# Tuning a helical minibinder against ribonuclease H

The starting design was a helical minibinder of 66 residues that could not be placed with confidence anywhere on its target, ribonuclease H. Every structure and binding effect described here came from computation, and none was measured.

Target sequence: MKTLKIFFDGSSHGNPGPSGIGIIVFDESGRVLDKFSRFIGFGTNNEAEYRALIEALRKAMQLGAEKVELYSDSELVVNQIRGVYSVKDEKLKRLHLKCVELLKNFKEYEISYVPRELNAEADRLANDAIMKHLEDMGR

Starting binder: DRERERADGMLDREMSGFPEADRRRLVRMMRGFDSTIPLAFIIVEIKSGAVKTPEEVEALIRMLAQ

In silico complex, binder last:
Amino acid sequence: MKTLKIFFDGSSHGNPGPSGIGIIVFDESGRVLDKFSRFIGFGTNNEAEYRALIEALRKAMQLGAEKVELYSDSELVVNQIRGVYSVKDEKLKRLHLKCVELLKNFKEYEISYVPRELNAEADRLANDAIMKHLEDMGR
Amino acid sequence: DRERERADGMLDREMSGFPEADRRRLVRMMRGFDSTIPLAFIIVEIKSGAVKTPEEVEALIRMLAQ
């Protein structure tokens, strides 16, 4: 069964503010298959976290994963996806539902919390995307 | 580096059930990594139970070092 292990992070400078995502994709043996980031516009930290998850899931589908293991330093996102916490915010509800729909495309999935220190590269990717966008705008 | 120190602390905690000699040897091997990326992968593999023994952790370290 093809398994991918994915660390993802969303970041917002100002919360709300300019936002970016960072994603690192490992194969089952620990080889990095992809690292990517994207400026995603304006929003909150929690919105950026969910958007990072959406892009992580889309990448996993693109790569033909049957199982996805997801790692996040957002206890909120992890616990909302696990069904332990309710989702009350309307913007987050839409993003959450999109994630739940995407997760149905995998035979198996797991999502787990990791401390921020273990997600440092995904965080750096997200912030680098924001900084690059702002530099391009400011010339 | 604070990120590395915290990752090292987490490794020590996850490997606390290993014999001390094995823990010291594995820690020495992991000092060769220049970033926390391979450390993060190793930690999640131990926490999930995908690798359980010092020998399995050593094999993972060697694979990631290539």

Each candidate carried two substitutions in the binder and was compared with its parent, the best design up to that point.

## 1. F41Y+E45V

The first candidate added a hydroxyl to Phe41 and replaced acidic Glu45 with valine, both in helix 3. With the parent's position uncertain, neither had known contacts. Predicted affinity fell. The candidate had no reliable pose either, so contacts could not explain the loss.

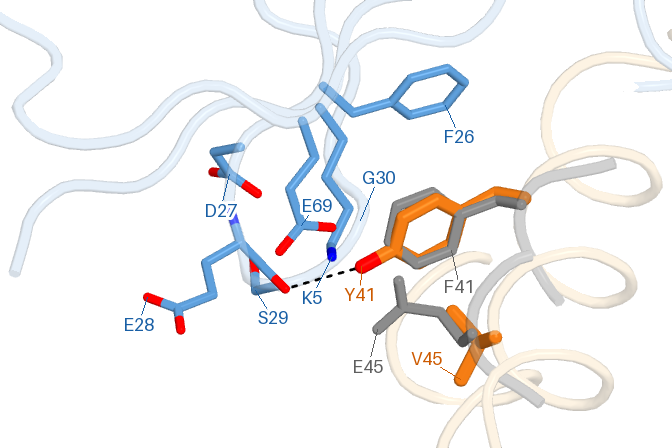
F41Y+E45V is shown with old side chains in gray, new ones in orange and target residues, including Lys5, Phe26 and Glu69, in blue. In every panel, a dashed line is a polar contact in that particular model; the text goes by what most predictions agree on, which may be fewer bonds.

## 2. M10V+A40K

Met10 in helix 1 became a shorter, branched valine, and Ala40 in helix 3 became a long, charged lysine. The pair lowered predicted affinity. Placement remained uncertain, and either substitution could have been responsible.

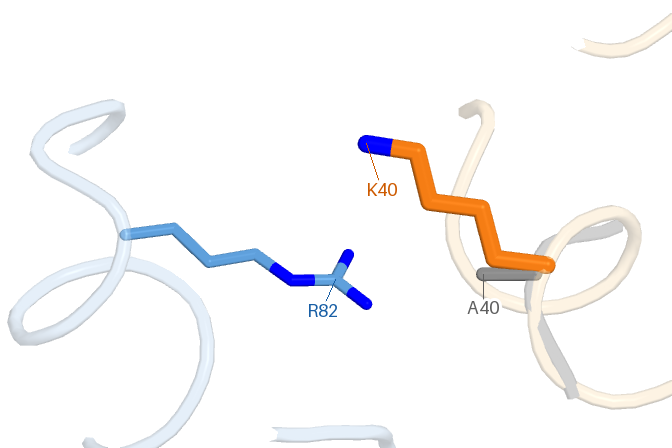
A40K appears with target Arg82, the old binder laid onto the new pose.

## 3. F41L+I43R

Within helix 3, leucine replaced aromatic Phe41 and arginine replaced nonpolar Ile43. Predicted affinity stayed about level, and the parent was kept. No clear pose emerged to show whether both changes were harmless or one offset the other.

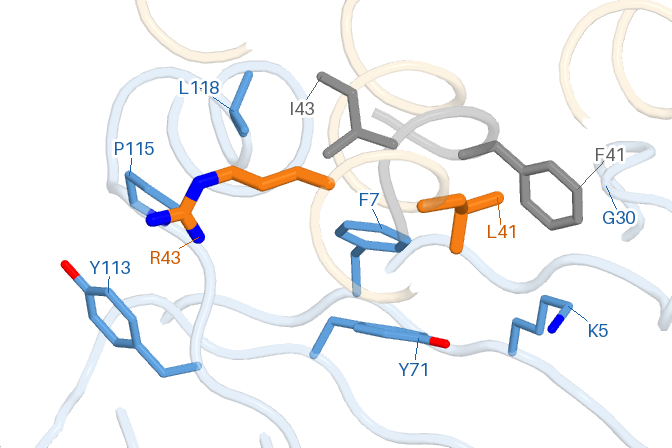
F41L+I43R is drawn with target residues including Phe7, Tyr71, Pro115 and Leu118.

## 4. A40S+F41Y

The binder's neighbors Ala40 and Phe41 each gained a hydroxyl group. Predicted affinity dropped. The added polarity may have been unwelcome, though there was no dependable interface against which to check that idea.

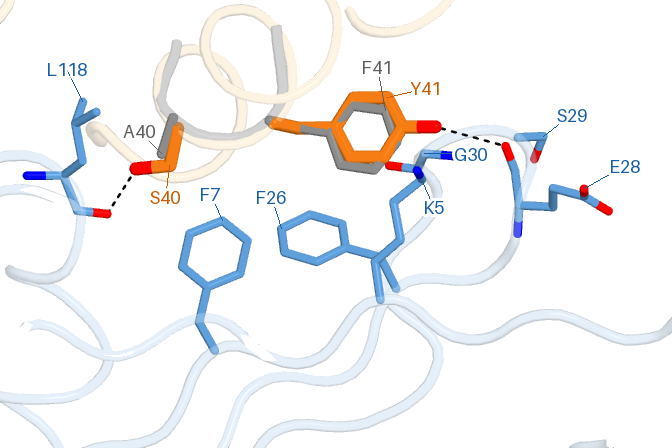
A40S+F41Y is shown with target residues including Phe7, Phe26 and Leu118.

## 5. R6K+A40F

Lysine preserved the positive charge of Arg6 in helix 1, while phenylalanine put a large ring in place of Ala40. The result was a fall in predicted affinity, unexplained because the pose was still unresolved. The starting design remained the parent.

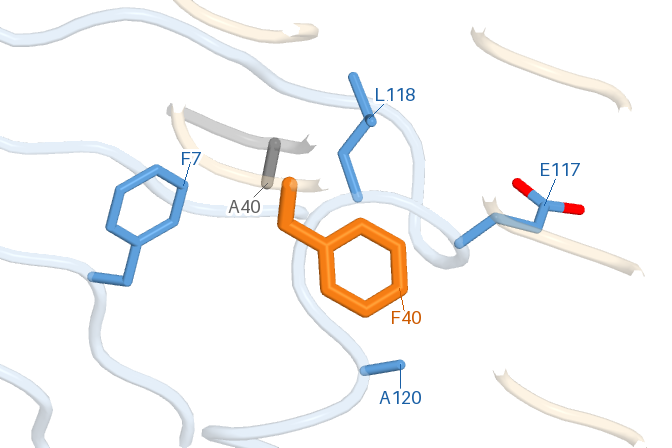
A40F appears with target Phe7, Glu117, Leu118 and Ala120.

## 6. R62A+M63R

Replacing Arg62 and Met63, whose contacts were unknown, in effect moved a positive charge one step along helix 4. Predicted affinity rose, and this candidate became the parent.

The binder now had a confident pose, with helix 3 against the target's strands and helix 1 beside target Glu117 and Leu118. Binder Arg63 formed a hydrogen bond to the backbone of target Ser29, in a loop, while Ala62 made no consistent contact. Arginine's long reach and hydrogen bond donors may have helped anchor the binder, although removing Arg62 could also have contributed.

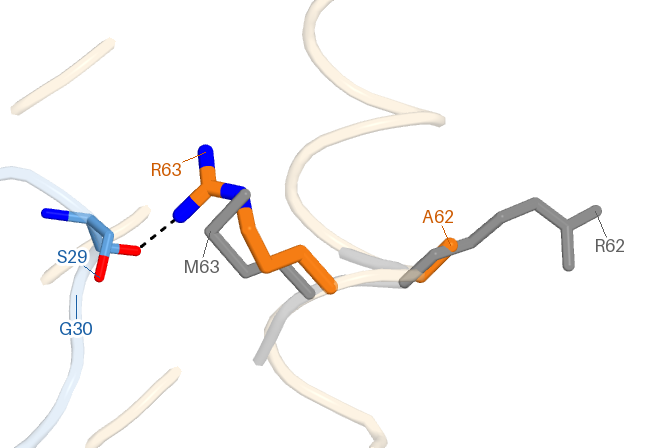
R62A+M63R is shown with target Ser29 and Gly30.

## 7. S35A+I43K

Ser35, a binder loop residue with no regular target partner, became alanine, and Ile43, which rested on target Leu118, became lysine. Predicted affinity declined. The pose became uncertain, possibly because a charge suited the leucine surface poorly, though candidate 3 had carried arginine here without a net loss.

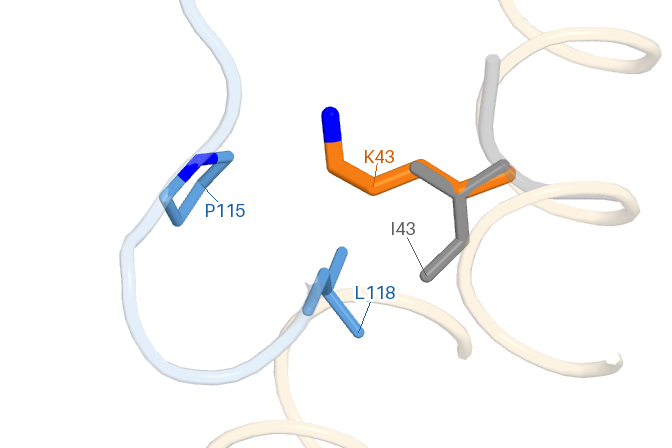
I43K is drawn with target Pro115 and Leu118.

## 8. A40I+F41Y

Isoleucine replaced Ala40, which sat against target Phe7 and Leu118. Tyrosine replaced Phe41, which nestled among target Lys5, Phe26, Ser29 and Gly30. Together they reduced predicted affinity, and no reliable pose remained. Both side chains grew, so crowding at the center of the interface was one plausible cause.

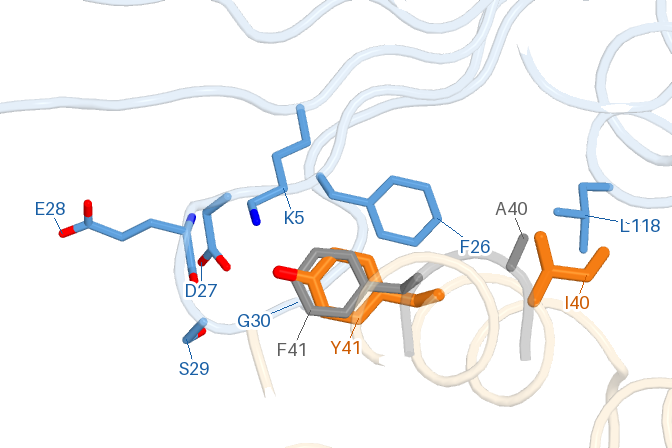
A40I+F41Y appears with target residues including Lys5, Phe26 and Leu118.

## 9. A40E+V44R

Glutamate took the place of Ala40, and arginine that of Val44, which lay one helical turn away against target Phe7 and Tyr71. Predicted affinity fell steeply, and the binder lost its defined position. Both original residues had touched target Phe7, and burying charges against that nonpolar ring probably cost them favorable interactions with water.

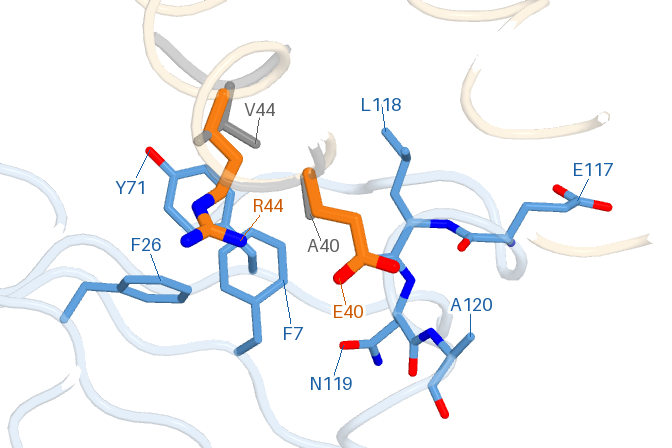
A40E+V44R is laid onto the parent's pose, with target residues including Phe7, Tyr71 and Leu118.

## 10. E3Y+F41N

Glu3 in helix 1 touched target Ala120 and formed a salt bridge with target Arg124, but also lay near the like charge of target Glu121. It became tyrosine, while binder Phe41 became asparagine. A large drop in predicted affinity followed, with no trustworthy pose. A small polar amide probably could not replace the ring's packing against target Phe26, although the tyrosine may have shared the blame.

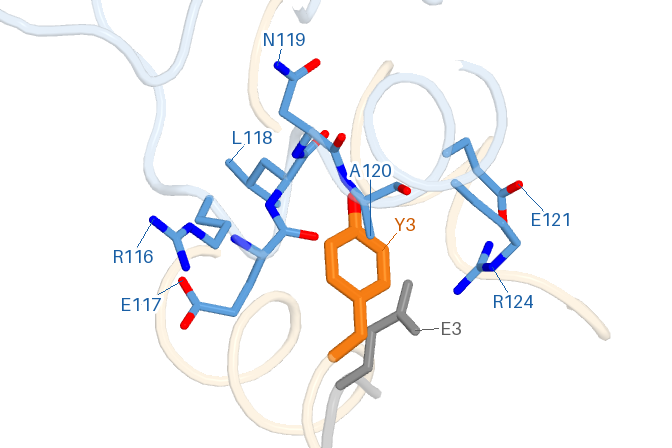
E3Y is laid onto the parent's pose, with target residues including Ala120, Glu121 and Arg124.

## 11. M10F+V44F

Phenylalanine replaced both Met10, which lay across target Pro115, Glu117 and Leu118, and Val44, which met target Phe7 and Tyr71. Predicted affinity went down, and the placement became doubtful. Both positions stayed hydrophobic, suggesting that the size or shape of a rigid ring was the difficulty.

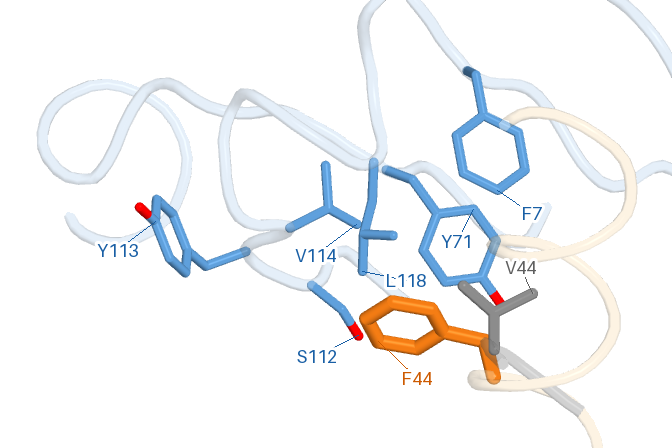
V44F is shown with target residues including Phe7, Tyr71 and Val114.

## 12. M10Q+E45D

Binder Met10 became glutamine, similar in length but polar. Glu45, which formed a salt bridge with target Lys5 and lay near acidic target Glu69, was shortened to aspartate. Predicted affinity fell sharply. New contacts could not be assigned, but glutamine may have suited target Pro115 and Leu118 poorly, and aspartate may have struggled to reach the lysine.

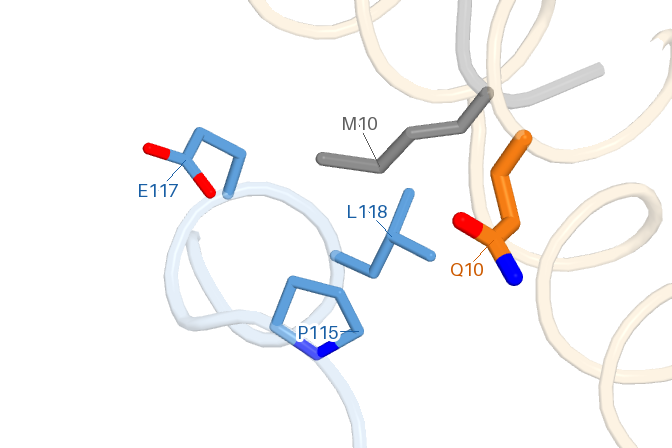
M10Q appears with target Pro115, Glu117 and Leu118.

## 13. E3M+V44I

Methionine removed the charge of Glu3 near target Glu121 and Arg124, and isoleucine added one carbon to Val44, beside target Phe7 and Tyr71. Predicted affinity was essentially unchanged, so the parent stayed.

Ile44 kept both aromatic partners, suggesting room for a little extra bulk. Met3 touched target Glu117 and Ala120, and losing the salt bridge may have offset the relief from repulsion. Elsewhere, binder Glu45 no longer packed against target Lys5 or lay close to Glu69.

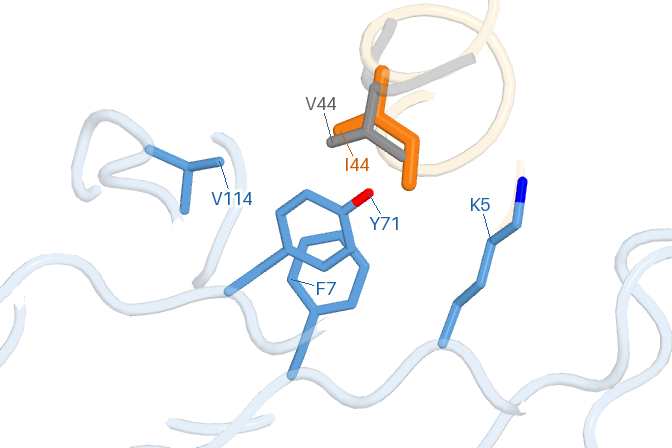
V44I is drawn with target Lys5, Phe7, Tyr71 and Val114.

## 14. F41Y+R63E

This candidate changed two binder residues that met target Ser29, turning Phe41 into tyrosine and Arg63 into glutamate. Predicted affinity dropped a long way, and the pose was no longer clear. Glutamate cannot donate a hydrogen bond as arginine does, which may have compounded any penalty from the tyrosine.

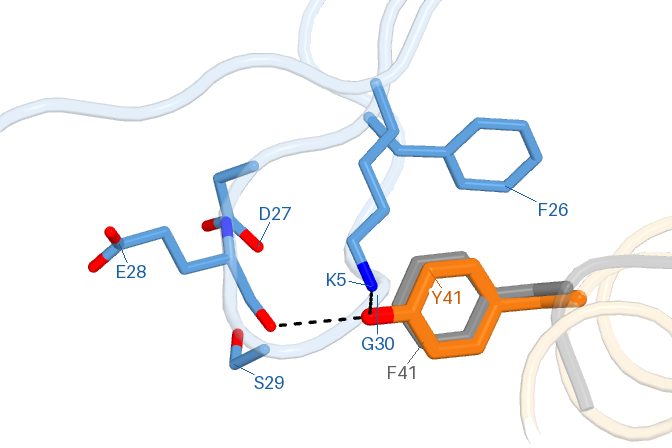
F41Y is shown with target Lys5 and the stretch from Phe26 to Gly30.

## 15. R6N+V44R

Asparagine replaced Arg6, the salt bridge partner of target Glu117, and arginine replaced Val44 against target Phe7 and Tyr71. The loss in predicted affinity was large, and the binder could not be placed reliably. This second steep fall with V44R suggested that the aromatic patch disfavored a long, charged side chain, though losing Arg6 may also have mattered.

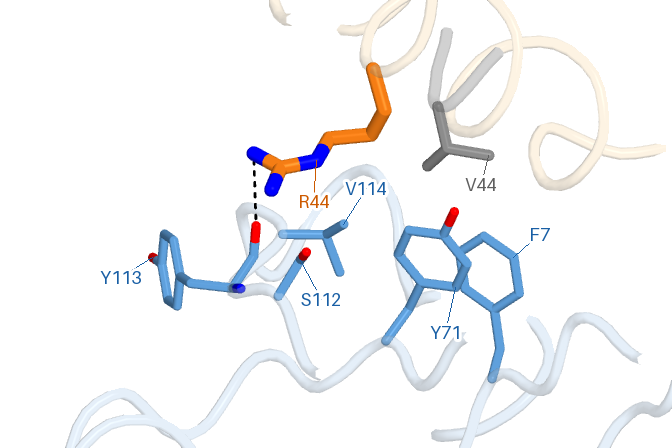
V44R appears with target residues including Phe7, Tyr71 and Val114.

## 16. E3T+I43Y

Glu3, near target Ala120, Glu121 and Arg124, became a small neutral threonine. Ile43, which touched only target Leu118, became tyrosine. Predicted affinity rose greatly, and both substitutions were carried forward.

Tyr43 spread across target Val114, Pro115 and Leu118, while Thr3 rested on target Glu117. Binder Ala7 gained contact with target Leu118 as Ala40 lost it, and Glu45 stopped packing against target Lys5. The ring's broader cover of a nonpolar patch was a likely reason for the gain. Threonine also removed a charge repulsion, but so had methionine in candidate 13 without a net benefit, and neither substitution was tested alone.

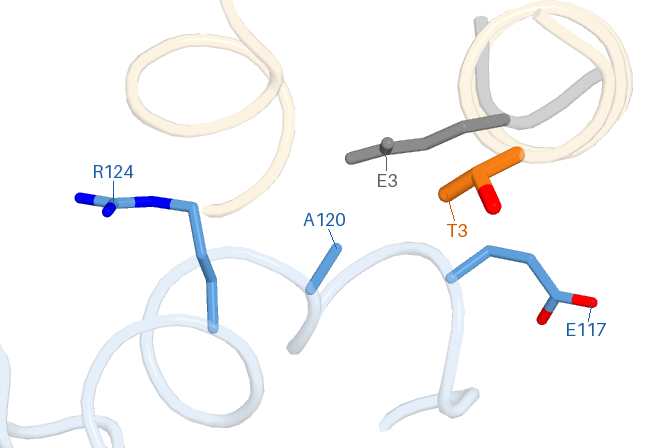
E3T is drawn with target Glu117, Ala120 and Arg124.

## 17. D8I+M10I

Isoleucine replaced two residues of helix 1: Asp8, which had no persistent target contact, and Met10, which covered target Pro115, Glu117 and Leu118. Predicted affinity increased, making this the new parent.

Ile10 kept the same partners, Ile8 found no steady one, and binder Ala7 added a contact with target Glu117. The less flexible side chain at position 10, or the removal of a negative charge near an acidic target surface, may have helped. The contacts alone did not settle the cause.

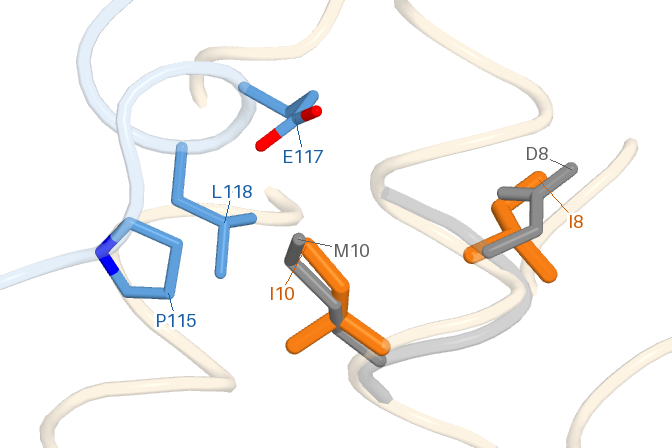
D8I+M10I is shown with target Pro115, Glu117 and Leu118.

## 18. I10L+F41S

Ile10, on target Pro115, Glu117 and Leu118, became its isomer leucine. Phe41, among target Lys5, Phe26, Ser29 and Gly30, became serine. Predicted affinity fell, and the parent was retained.

Leu10 preserved its position's contacts. Ser41 still touched target Phe26 and formed a hydrogen bond to the backbone of Gly30, but gave up the rest of the ring's packing. The new bond probably did not make up for that lost surface.

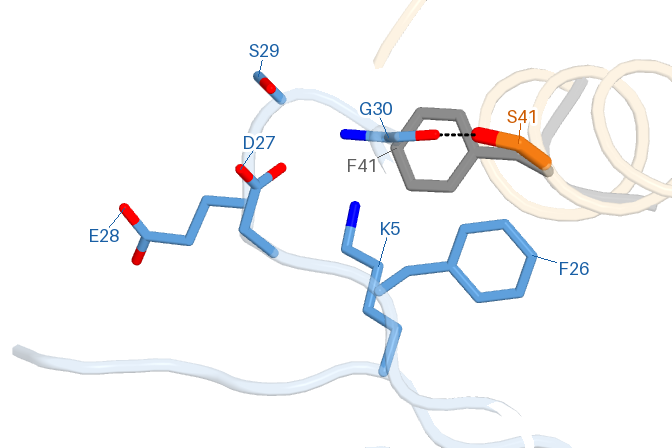
F41S appears with target Lys5 and the stretch from Phe26 to Gly30.

## The best design and what the target favored

Candidate 17 was the best overall. It carried E3T+D8I+M10I+I43Y+R62A+M63R, had a confident pose, and stood far above the start in predicted affinity.

Final binder: DRTRERAIGILDREMSGFPEADRRRLVRMMRGFDSTIPLAFIYVEIKSGAVKTPEEVEALIARLAQ

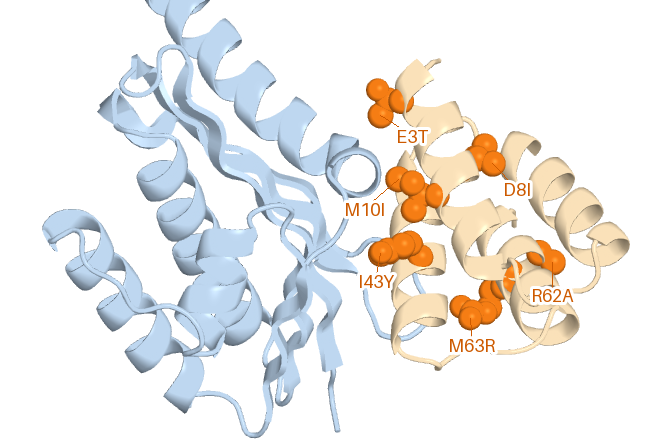
The final complex shows the target in pale blue and the binder in pale orange, with side chains that differ from the start as orange spheres.

The predictions favored a largely nonpolar center on binder helix 3, with each side chain sized to its site. Small Ala40 met target Phe7, and Val44 met target Phe7 and Tyr71, where isoleucine also seemed acceptable. Rings suited the flanks, with Phe41 against target Phe26 and the adjoining loop, and Tyr43 across target Val114, Pro115 and Leu118.

On helix 1, the favored design placed aliphatic Ile10 and small Ala7 against target Glu117 and Leu118, with Thr3 and Arg6 also touching Glu117. Around the rim, binder Ile37 met target Phe26 and Glu121, and binder Leu64 met target Gly30. Polar links came from binder Glu45, paired with target Lys5, and Arg63, a hydrogen bond donor to the target's Ser29 backbone.

Because substitutions came in pairs, individual preferences remained inferences. The predictions argued against replacing binder Ala40, putting tyrosine or a small polar residue at 41, placing arginine or a ring at 44, using glutamine or a ring at 10, and reversing the charge at 63. They favored close hydrophobic packing in the middle of the interface, with charged groups at its edge where they had a partner.